# Changing an antibody Fv against Atlauavirus glutaredoxin

The target is glutaredoxin from Atlauavirus: MYTLYSKLNCSHCKAIENVFDLKNIPYTKKTLGLDFTKVEFMEQFGRTTFPRVVSNEGVVLGGASETVKILKEQGIL

The starting Fv, with heavy (HC) and light (LC) chains each numbered sequentially: VH: QVQLVQSGAEVKKPGASVKVSCKVSGYTLSDYFIHWVRQAPGKGLEWMGGFFEFYEGPIYAQKFQGRVTMTEDTSTDTAYMELSSLRSEDTAVYYCATFVGDDDSDDEDAPWGQGTLVTVSS VL: QSVVTQPPSVSAAPGQKVTISCSGSSSDMELLLISWYQQLPGTAPKLLIYDNTKRLSGIPDRFSGSKSGTSATLGITGLQTGDEADYYCGTLDIIEDAHVFGGGTKLTVL

Predicted complex (target, then binder):
């Protein structure tokens, strides 16, 4: 089960969410301004961009591109 | 109701540069991710580059890397695309555009500018 | 690296139905979100369909989108002479961080 840290108006966020939905990969979506603040995001991830995908073990996979590559290597995609 | 209004047509000689403007109205530029797409006469759409939320600067299509610069001026809500070392094959209509159904825009159809014809002739 | 392909032209009579395909050569096409654009003669492209199947507000329901495997389809029913235009599919290639368009399909209403 993954956690997707997202924001509105984010094409890569929408793309990775679609991948998770299509492949029935369980995830929780958190949205900037609803579920967390920009300060909280920066404290957790540093100066970086959206999205961020985190495993249930707390491992940061990265953004959409990195997440897709990792999931392909694992045979999940 | 976001509108993208572009600067007028330009005629350039080979080797020159052109800078096309795209004024955002109805919303502020910082709320949008402006991309540039060109269309040579009788040809299809070709993405040149643009801004993504996941990067702090523009990303350029490989074909234009080194010749294109995309900038924004938030004080005037205007985006710019500058293409240098112009060739005759750069003759095209240049569009500024937005992509994706932006659910935050409420009314949004992902608008495109009206296009700017750039003619490169010797 | 995703490359999408469209037929160069399609035609049908007024009142008929037409479909326009957008096909990828890679299994990654299955995972992409496809948009469809209409470009009337002398005008800028206009978004019709996004996220494979979602019709933009104000677009008549005789325009529809679907996607299966590595192919996406724009369907147009009840053809009108005003539908004569070029139609493009487009997508975000999240691996290459690039927007990609098909070559376009010219629709002629005869």
């Amino acid at each position: 089960m993954y956690t997707l840290y997202s924001k509105l108006n984010c094409s890569h966020c929408k793309a990775i969410e679609n991948v998770f939905d299509l492949k029935n990969i369980p995830y929780t979506k958190k949205t900037l301004g609803l579920d967390f603040t920009k300060v909280e995001f920066m404290e957790q991830f540093g100066r970086t961009t959206f999205p961020r995908v985190v495993s249930n073990e707390g491992v940061v996979l990265g953004g959409a591109s990195e997440t897709v590559k990792i999931l392909k290597e694992q045979g999940i995609l | 109701q976001v509108q993208l209004v572009q600067s007028g047509a330009e005629v350039k000689k080979p080797g020159a540069s052109v800078k096309v403007s795209c004024k955002v109205s109805g919303y502020t530029l910082s709320d949008y991710f402006i991309h540039w797409v060109r269309q040579a006469p009788g040809k299809g759409l070709e993405w040149m580059g643009g801004f993504f939320e996941f990067y702090e600067g523009p990303i350029y299509a490989q074909k234009f890397q080194g010749r294109v610069t995309m900038t924004e001026d938030t004080s005037t809500d205007t985006a710019y695309m500058e293409l240098s070392s112009l060739r005759s094959e750069d003759t095209a209509v240049y569009y500024c555009a937005t992509f994706v159904g932006d659910d935050d825009s409420d009314d949004e159809d992902a608008p495109w500018g009206q296009g700017t014809l750039v003619t490169v002739s010797s | 690296q995703s490359v999408v392909t469209q037929p160069p032209s399609v035609s049908a009579a007024p009142g008929q139905k037409v479909t326009i395909s957008c096909s990828g050569s890679s299994s990654d096409m299955e995972l992409l979100l496809i948009s469809w654009y209409q470009q009337l003669p002398g005008t800028a492209p206009k978004l019709l369909i996004y996220d494979n199947t979602k019709r933009l507000s104000g677009i008549p329901d005789r325009f529809s989108g679907s996607k299966s495997g590595t192919s996406a389809t724009l369907g147009i029913t009840g053809l009108q002479t005003g539908d004569e235009a070029d139609y493009y599919c487009g997508t975000l290639d999240i691996i290459e961080d690039a927007h990609v368009f098909g070559g376009g399909t010219k629709l002629t209403v005869l």

All structures and outcomes here are computer predictions, with nothing measured at the bench.

## Round 1: HC G101V

The starting design has no reliably modelled position on the target. What happens when HC Gly101, in CDR-H3, becomes valine?

Prediction: The variant is expected to bind far better and becomes the running best. The backbone of HC Val101 hydrogen-bonds to target Lys14. Valine is less flexible than glycine, so it may steady the loop.

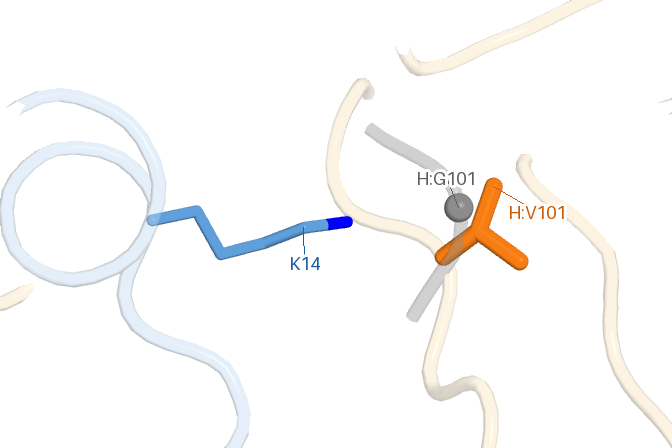
HC G101V beside target Lys14, with old side chains gray, new ones orange and target residues blue. Only one of the repeated predictions is pictured each time, with dashes for its possible hydrogen bonds; some don't hold up in repeat predictions, and the text doesn't count them.

## Round 2: LC L31Y

LC Leu31, in CDR-L1, rests against target Val19 and hydrogen-bonds through its backbone to Asn18. How does tyrosine fare?

Prediction: The change is tolerated but brings no gain, so leucine stays. Tyrosine keeps both contacts and reaches target Leu77. The backbone bond probably cares little about the side chain.

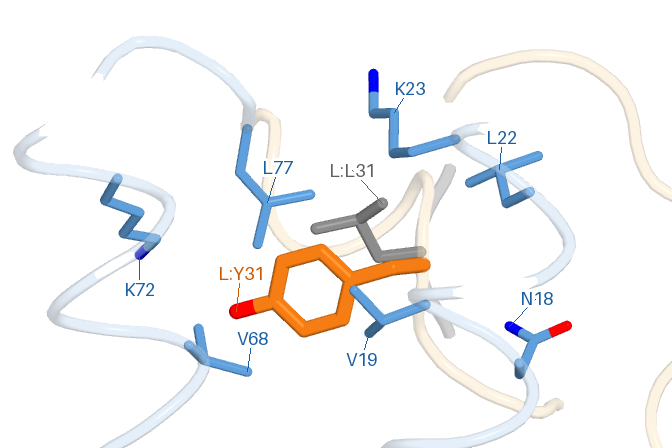
LC L31Y among target residues including Asn18, Val19 and Leu77.

## Round 3: LC D97Y

In CDR-L3, LC Asp97 hydrogen-bonds to target His12. What does tyrosine do here?

Prediction: This design is predicted to bind worse and is dropped. Tyrosine lies against target His12 and Ser65 without the hydrogen bond, and His12 also loses its packing with HC Phe52 and a bond to HC Glu53. The bulky ring may disturb the histidine's surroundings.

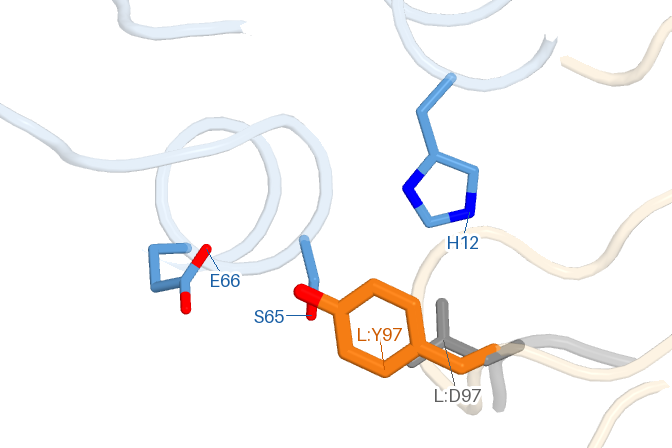
LC D97Y with target His12, Ser65 and Glu66.

## Round 4: HC F52Y and LC D51I

HC Phe52 (CDR-H2) leans on target His12, while LC Asp51 (CDR-L2) forms a salt bridge with target Lys14. What if they become tyrosine and isoleucine?

Prediction: The pair is predicted to be damaging, and neither is kept. Tyrosine still meets His12, but isoleucine only grazes Lys14, which pairs with HC Asp103 instead. Hydrogen bonds from CDR-H2 to target His12 and Thr49 also vanish, so either change could be responsible.

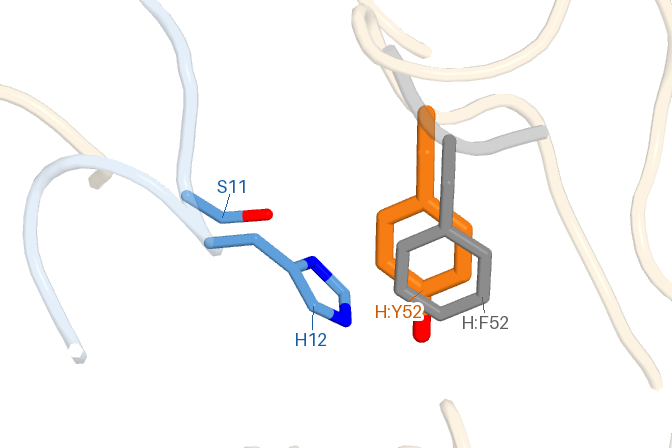
HC F52Y with target Ser11 and His12.

## Round 5: HC F33I and LC L33V

HC Phe33 (CDR-H1) skims target Lys7 and Asn9, and LC Leu33 (CDR-L1) sits against target Lys14 and Asn18. How do the smaller isoleucine and valine compare?

Prediction: Modelled binding is worse, and the running best stands. Valine keeps only Asn18. HC Val100 picks up Lys14, but HC Glu53 loses hydrogen bonds to target Ser11 and His12. Valine's shorter reach may contribute, though the two effects cannot be separated.

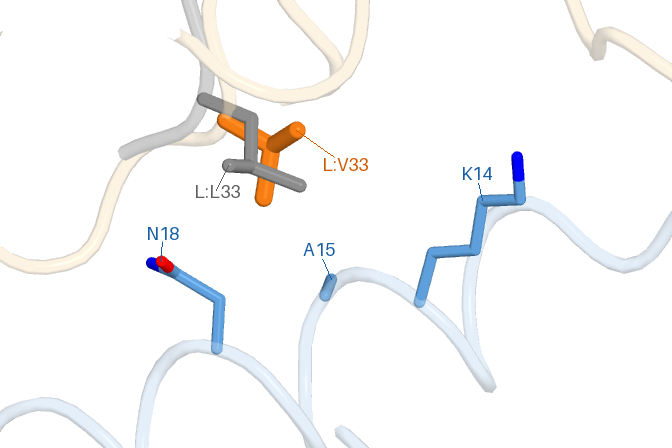
LC L33V with target Lys14, Ala15 and Asn18.

## Round 6: HC F54W and LC D51N

HC Phe54 (CDR-H2) touches target His12, and its backbone bonds to Thr49. What if it becomes tryptophan while LC Asp51, the partner of target Lys14, becomes asparagine?

Prediction: The combination is expected to be damaging and is discarded. Tryptophan adds a hydrogen bond to His12, but neutral asparagine lets go of Lys14, and the HC Val101 bond to that lysine is among other losses. As in round 4, removing the negative charge is a plausible cause.

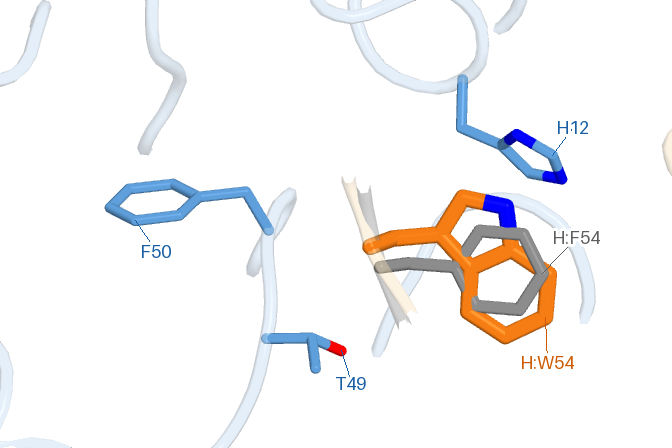
HC F54W with target His12, Thr49 and Phe50.

## Round 7: HC E56D and LC I95F

HC Glu56 (CDR-H2) has no lasting target contact, while LC Ile95 (CDR-L3) lies against target Val68 and Lys69. What do aspartate and phenylalanine do in their places?

Prediction: Together they are predicted to be advantageous, and both join the running best. LC Phe95 covers Val68 and bonds through its backbone to Lys69, although LC Ile94 leaves target His12. Since HC Asp56 stays unengaged, the ring on the target's helix is the likelier contributor, but neither change is tested alone.

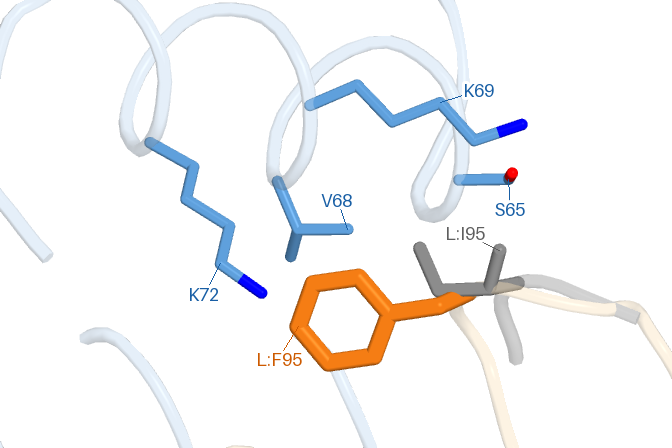
LC I95F with target Ser65, Val68, Lys69 and Lys72.

## Round 8: LC Y50H

Framework residue LC Tyr50 just brushes target Lys14. Does histidine make a difference?

Prediction: Computed binding is about the same, so tyrosine remains. Histidine is equally peripheral, which probably explains the tolerance, even though HC Val100 slips off target Ser11.

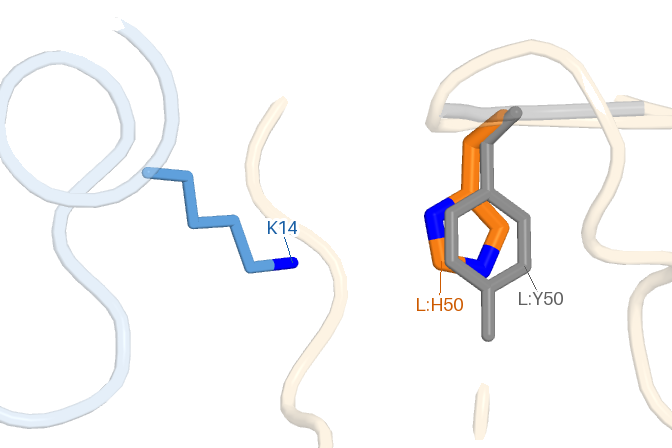
LC Y50H with target Lys14.

## Round 9: LC L33I

LC Leu33 contacts target Lys14 and Asn18. What about its isomer, isoleucine?

Prediction: The variant is predicted to bind worse, and leucine is retained. Both contacts persist, so they do not explain the result. Isoleucine, like valine in round 5, branches next to the backbone, a shape that may fit poorly here.

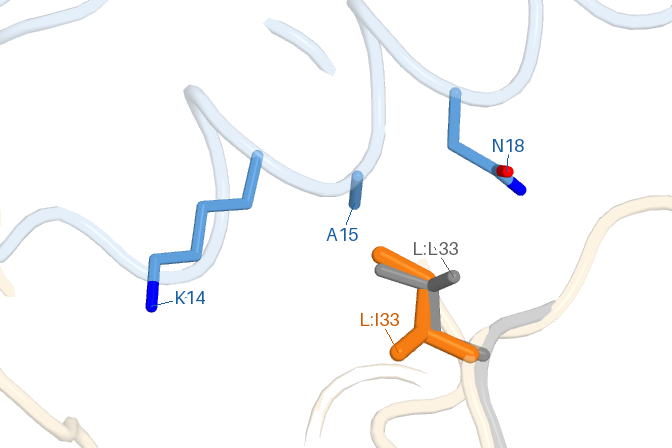
LC L33I with target Lys14, Ala15 and Asn18.

## Round 10: LC F95Y and LC D97P

LC Phe95 engages target Val68 and Lys69, and LC Asp97 bonds to target His12. How does CDR-L3 respond to tyrosine and proline?

Prediction: The pair is predicted to be severely damaging and is rejected. The Fv can no longer be placed with confidence. Proline removes the carboxylate and may distort the loop, though tyrosine could share the blame.

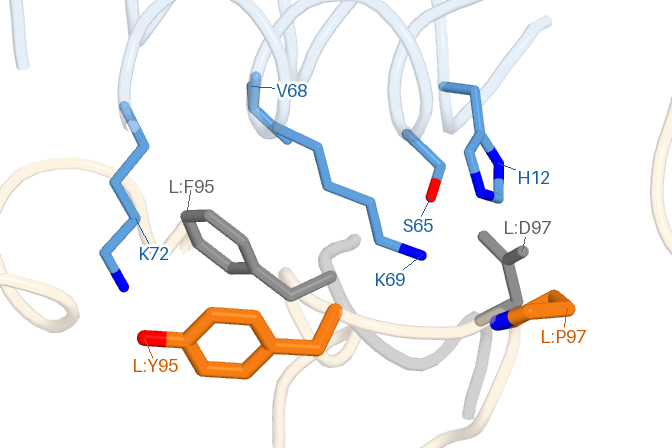
LC F95Y and D97P laid onto the earlier design's pose, near target His12, Val68 and Lys69.

## Round 11: HC F52T and LC L31T

HC Phe52 rests on target His12, while LC Leu31 bonds to target Asn18 and now touches Lys23. What if both become threonine?

Prediction: Expected binding is far worse, so neither carries forward. The contacts offer no explanation, since all of them survive and LC Thr31 even adds target Val19.

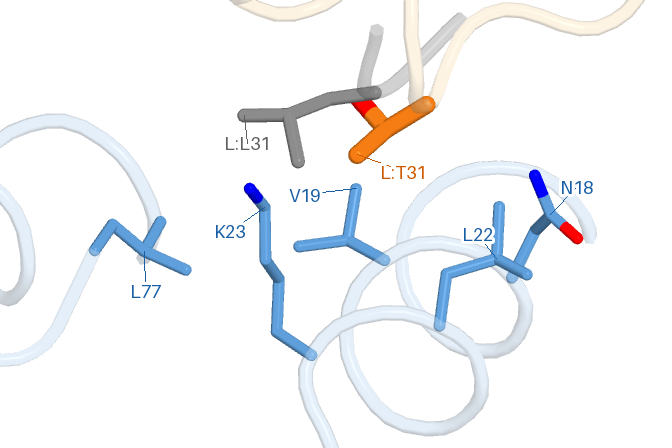
LC L31T with target residues including Asn18, Val19 and Lys23.

## Round 12: HC F52D

What happens when HC Phe52, still against target His12, becomes aspartate?

Prediction: This design is predicted to bind better and takes over as the running best. Aspartate keeps the packing and adds a hydrogen bond to His12, suggesting that a carboxylate suits this histidine. Elsewhere, LC Leu31 gains target Leu22, while HC Glu53 releases target Cys10 and Ser11.

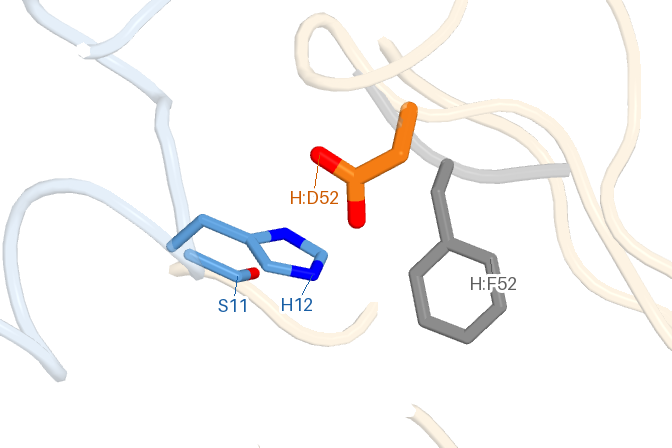
HC F52D with target Ser11 and His12.

## Round 13: LC L31Y

LC Leu31 now touches target Leu22 and Lys23 alongside its bond to Asn18. How does tyrosine fare in this setting?

Prediction: It is again tolerated without benefit, and leucine stays. Tyrosine trades Leu22 for target Leu77, which LC Phe95 also reaches. One hydrophobic contact seems to substitute for another.

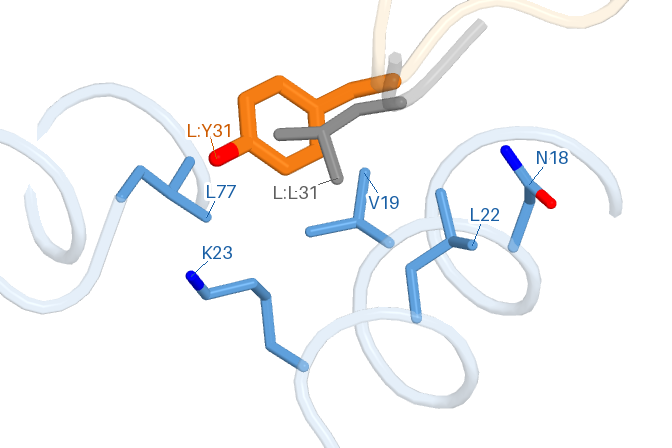
LC L31Y with target residues including Asn18, Leu22, Lys23 and Leu77.

## Round 14: LC L32A

LC Leu32, in CDR-L1, makes only glancing contact with target Asn18. What follows from trimming it to alanine?

Prediction: The change is predicted to be highly damaging and is dropped. Alanine still skims Asn18, but LC Leu31 loses target Leu22 and Lys23, and LC Phe95 loses target Lys72. New contacts, including a salt bridge from LC Glu30 to Lys23, do not compensate. Leucine may brace the neighboring loops.

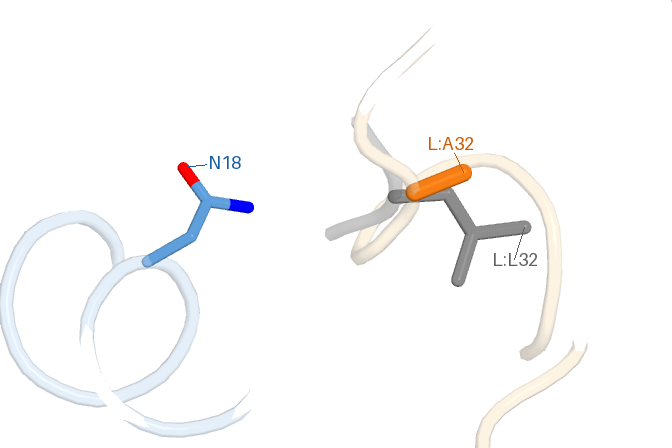
LC L32A with target Asn18.

## Round 15: HC E53D and HC D109F

HC Glu53 (CDR-H2) forms a salt bridge with target Lys7 and backbone bonds with Thr49 and Phe50. HC Asp109 (CDR-H3) has no persistent target contact. What if they become aspartate and phenylalanine, respectively?

Prediction: The pair is expected to be advantageous and enters the running best. The contacts hardly explain why: HC Asp53 only grazes those partners, HC Phe109 finds no steady one, and LC Leu31 gains target Leu77. The effect may be indirect, and neither change can be credited alone.

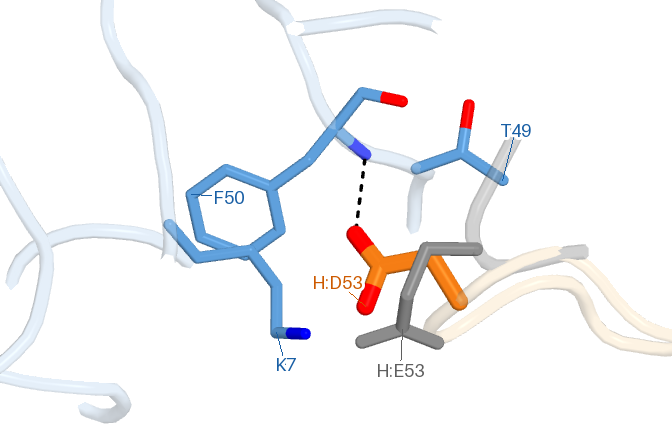
HC E53D with target Lys7, Thr49 and Phe50.

## Round 16: LC L92A

LC Leu92, in CDR-L3, nestles against target Ser11 and His12. How does alanine compare?

Prediction: The variant is predicted to bind far worse, so leucine is kept. Alanine reaches only Ser11, and LC Leu31 loses target Leu77. A gap beside His12 probably outweighs the new contacts made by HC Asp56 and LC Ile94.

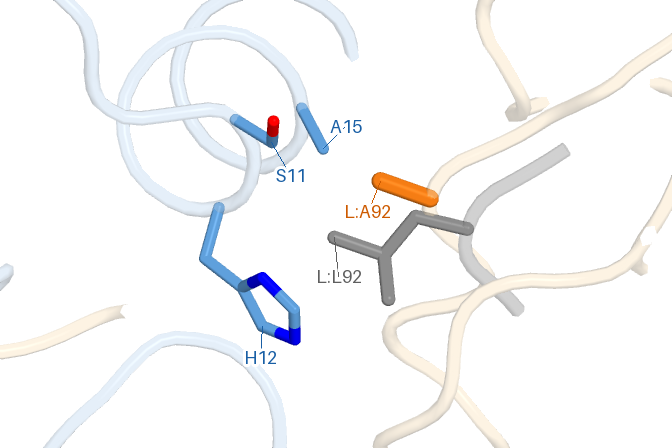
LC L92A with target Ser11, His12 and Ala15.

## Round 17: HC D104G

HC Asp104, in CDR-H3, forms a salt bridge with target Lys29. What does glycine do here?

Prediction: Modelled binding is essentially unchanged, and aspartate stays. The bridge disappears, as does the bond from HC Asp102 to the backbone of target Asn9, so both appear dispensable.

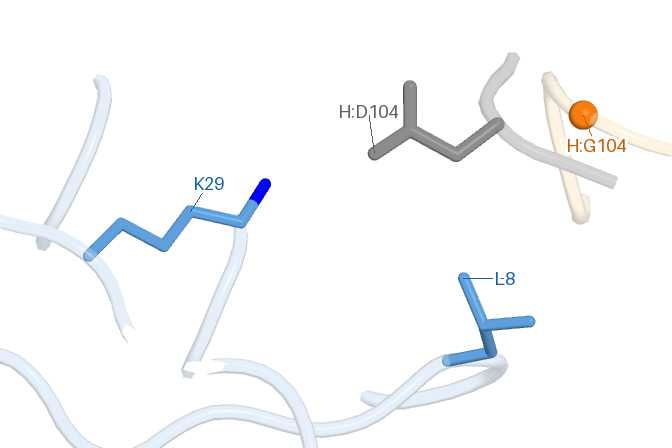
HC D104G with target Leu8 and Lys29.

## The design with HC F52D, E53D, E56D, G101V, D109F and LC I95F

The overall best comes from round 15, has a confidently modelled interface and is predicted to bind far better than the start.

Its sequence: VH: QVQLVQSGAEVKKPGASVKVSCKVSGYTLSDYFIHWVRQAPGKGLEWMGGFDDFYDGPIYAQKFQGRVTMTEDTSTDTAYMELSSLRSEDTAVYYCATFVVDDDSDDEFAPWGQGTLVTVSS VL: QSVVTQPPSVSAAPGQKVTISCSGSSSDMELLLISWYQQLPGTAPKLLIYDNTKRLSGIPDRFSGSKSGTSATLGITGLQTGDEADYYCGTLDIFEDAHVFGGGTKLTVL

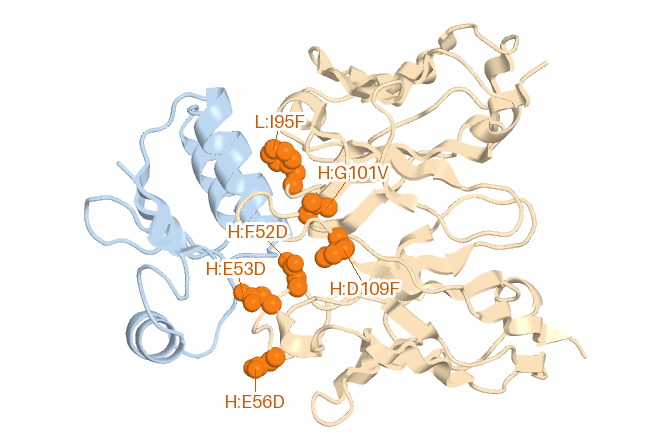
The whole complex, with the target pale blue, the binder pale orange and side chains that differ from the start as orange spheres.

## What this target wants

The predictions favor surrounding target His12 with carboxylates, at HC Asp52 and LC Asp97, and with the hydrophobic bulk of LC Leu92. Around target Lys14, they favor a backbone bond from HC Val101, leucine at LC 33 and probably the charge of LC Asp51.

Along the target's helices, hydrophobic side chains carry the modelled packing. LC Leu31 meets Leu22, Lys23 and Leu77, with tyrosine also tolerated, while LC Ile94 and Phe95 cover Val68. Nearby, LC Asp28 pairs with target Lys72.

The predictions argue against alanine at LC 32 or 92, branching near the backbone at LC 33, replacing LC Asp97 and leaving glycine at HC 101. Contacts alone are an imperfect guide to these preferences: the salt bridge to target Lys29 appears optional, while LC Leu32 matters greatly despite scarcely meeting the target.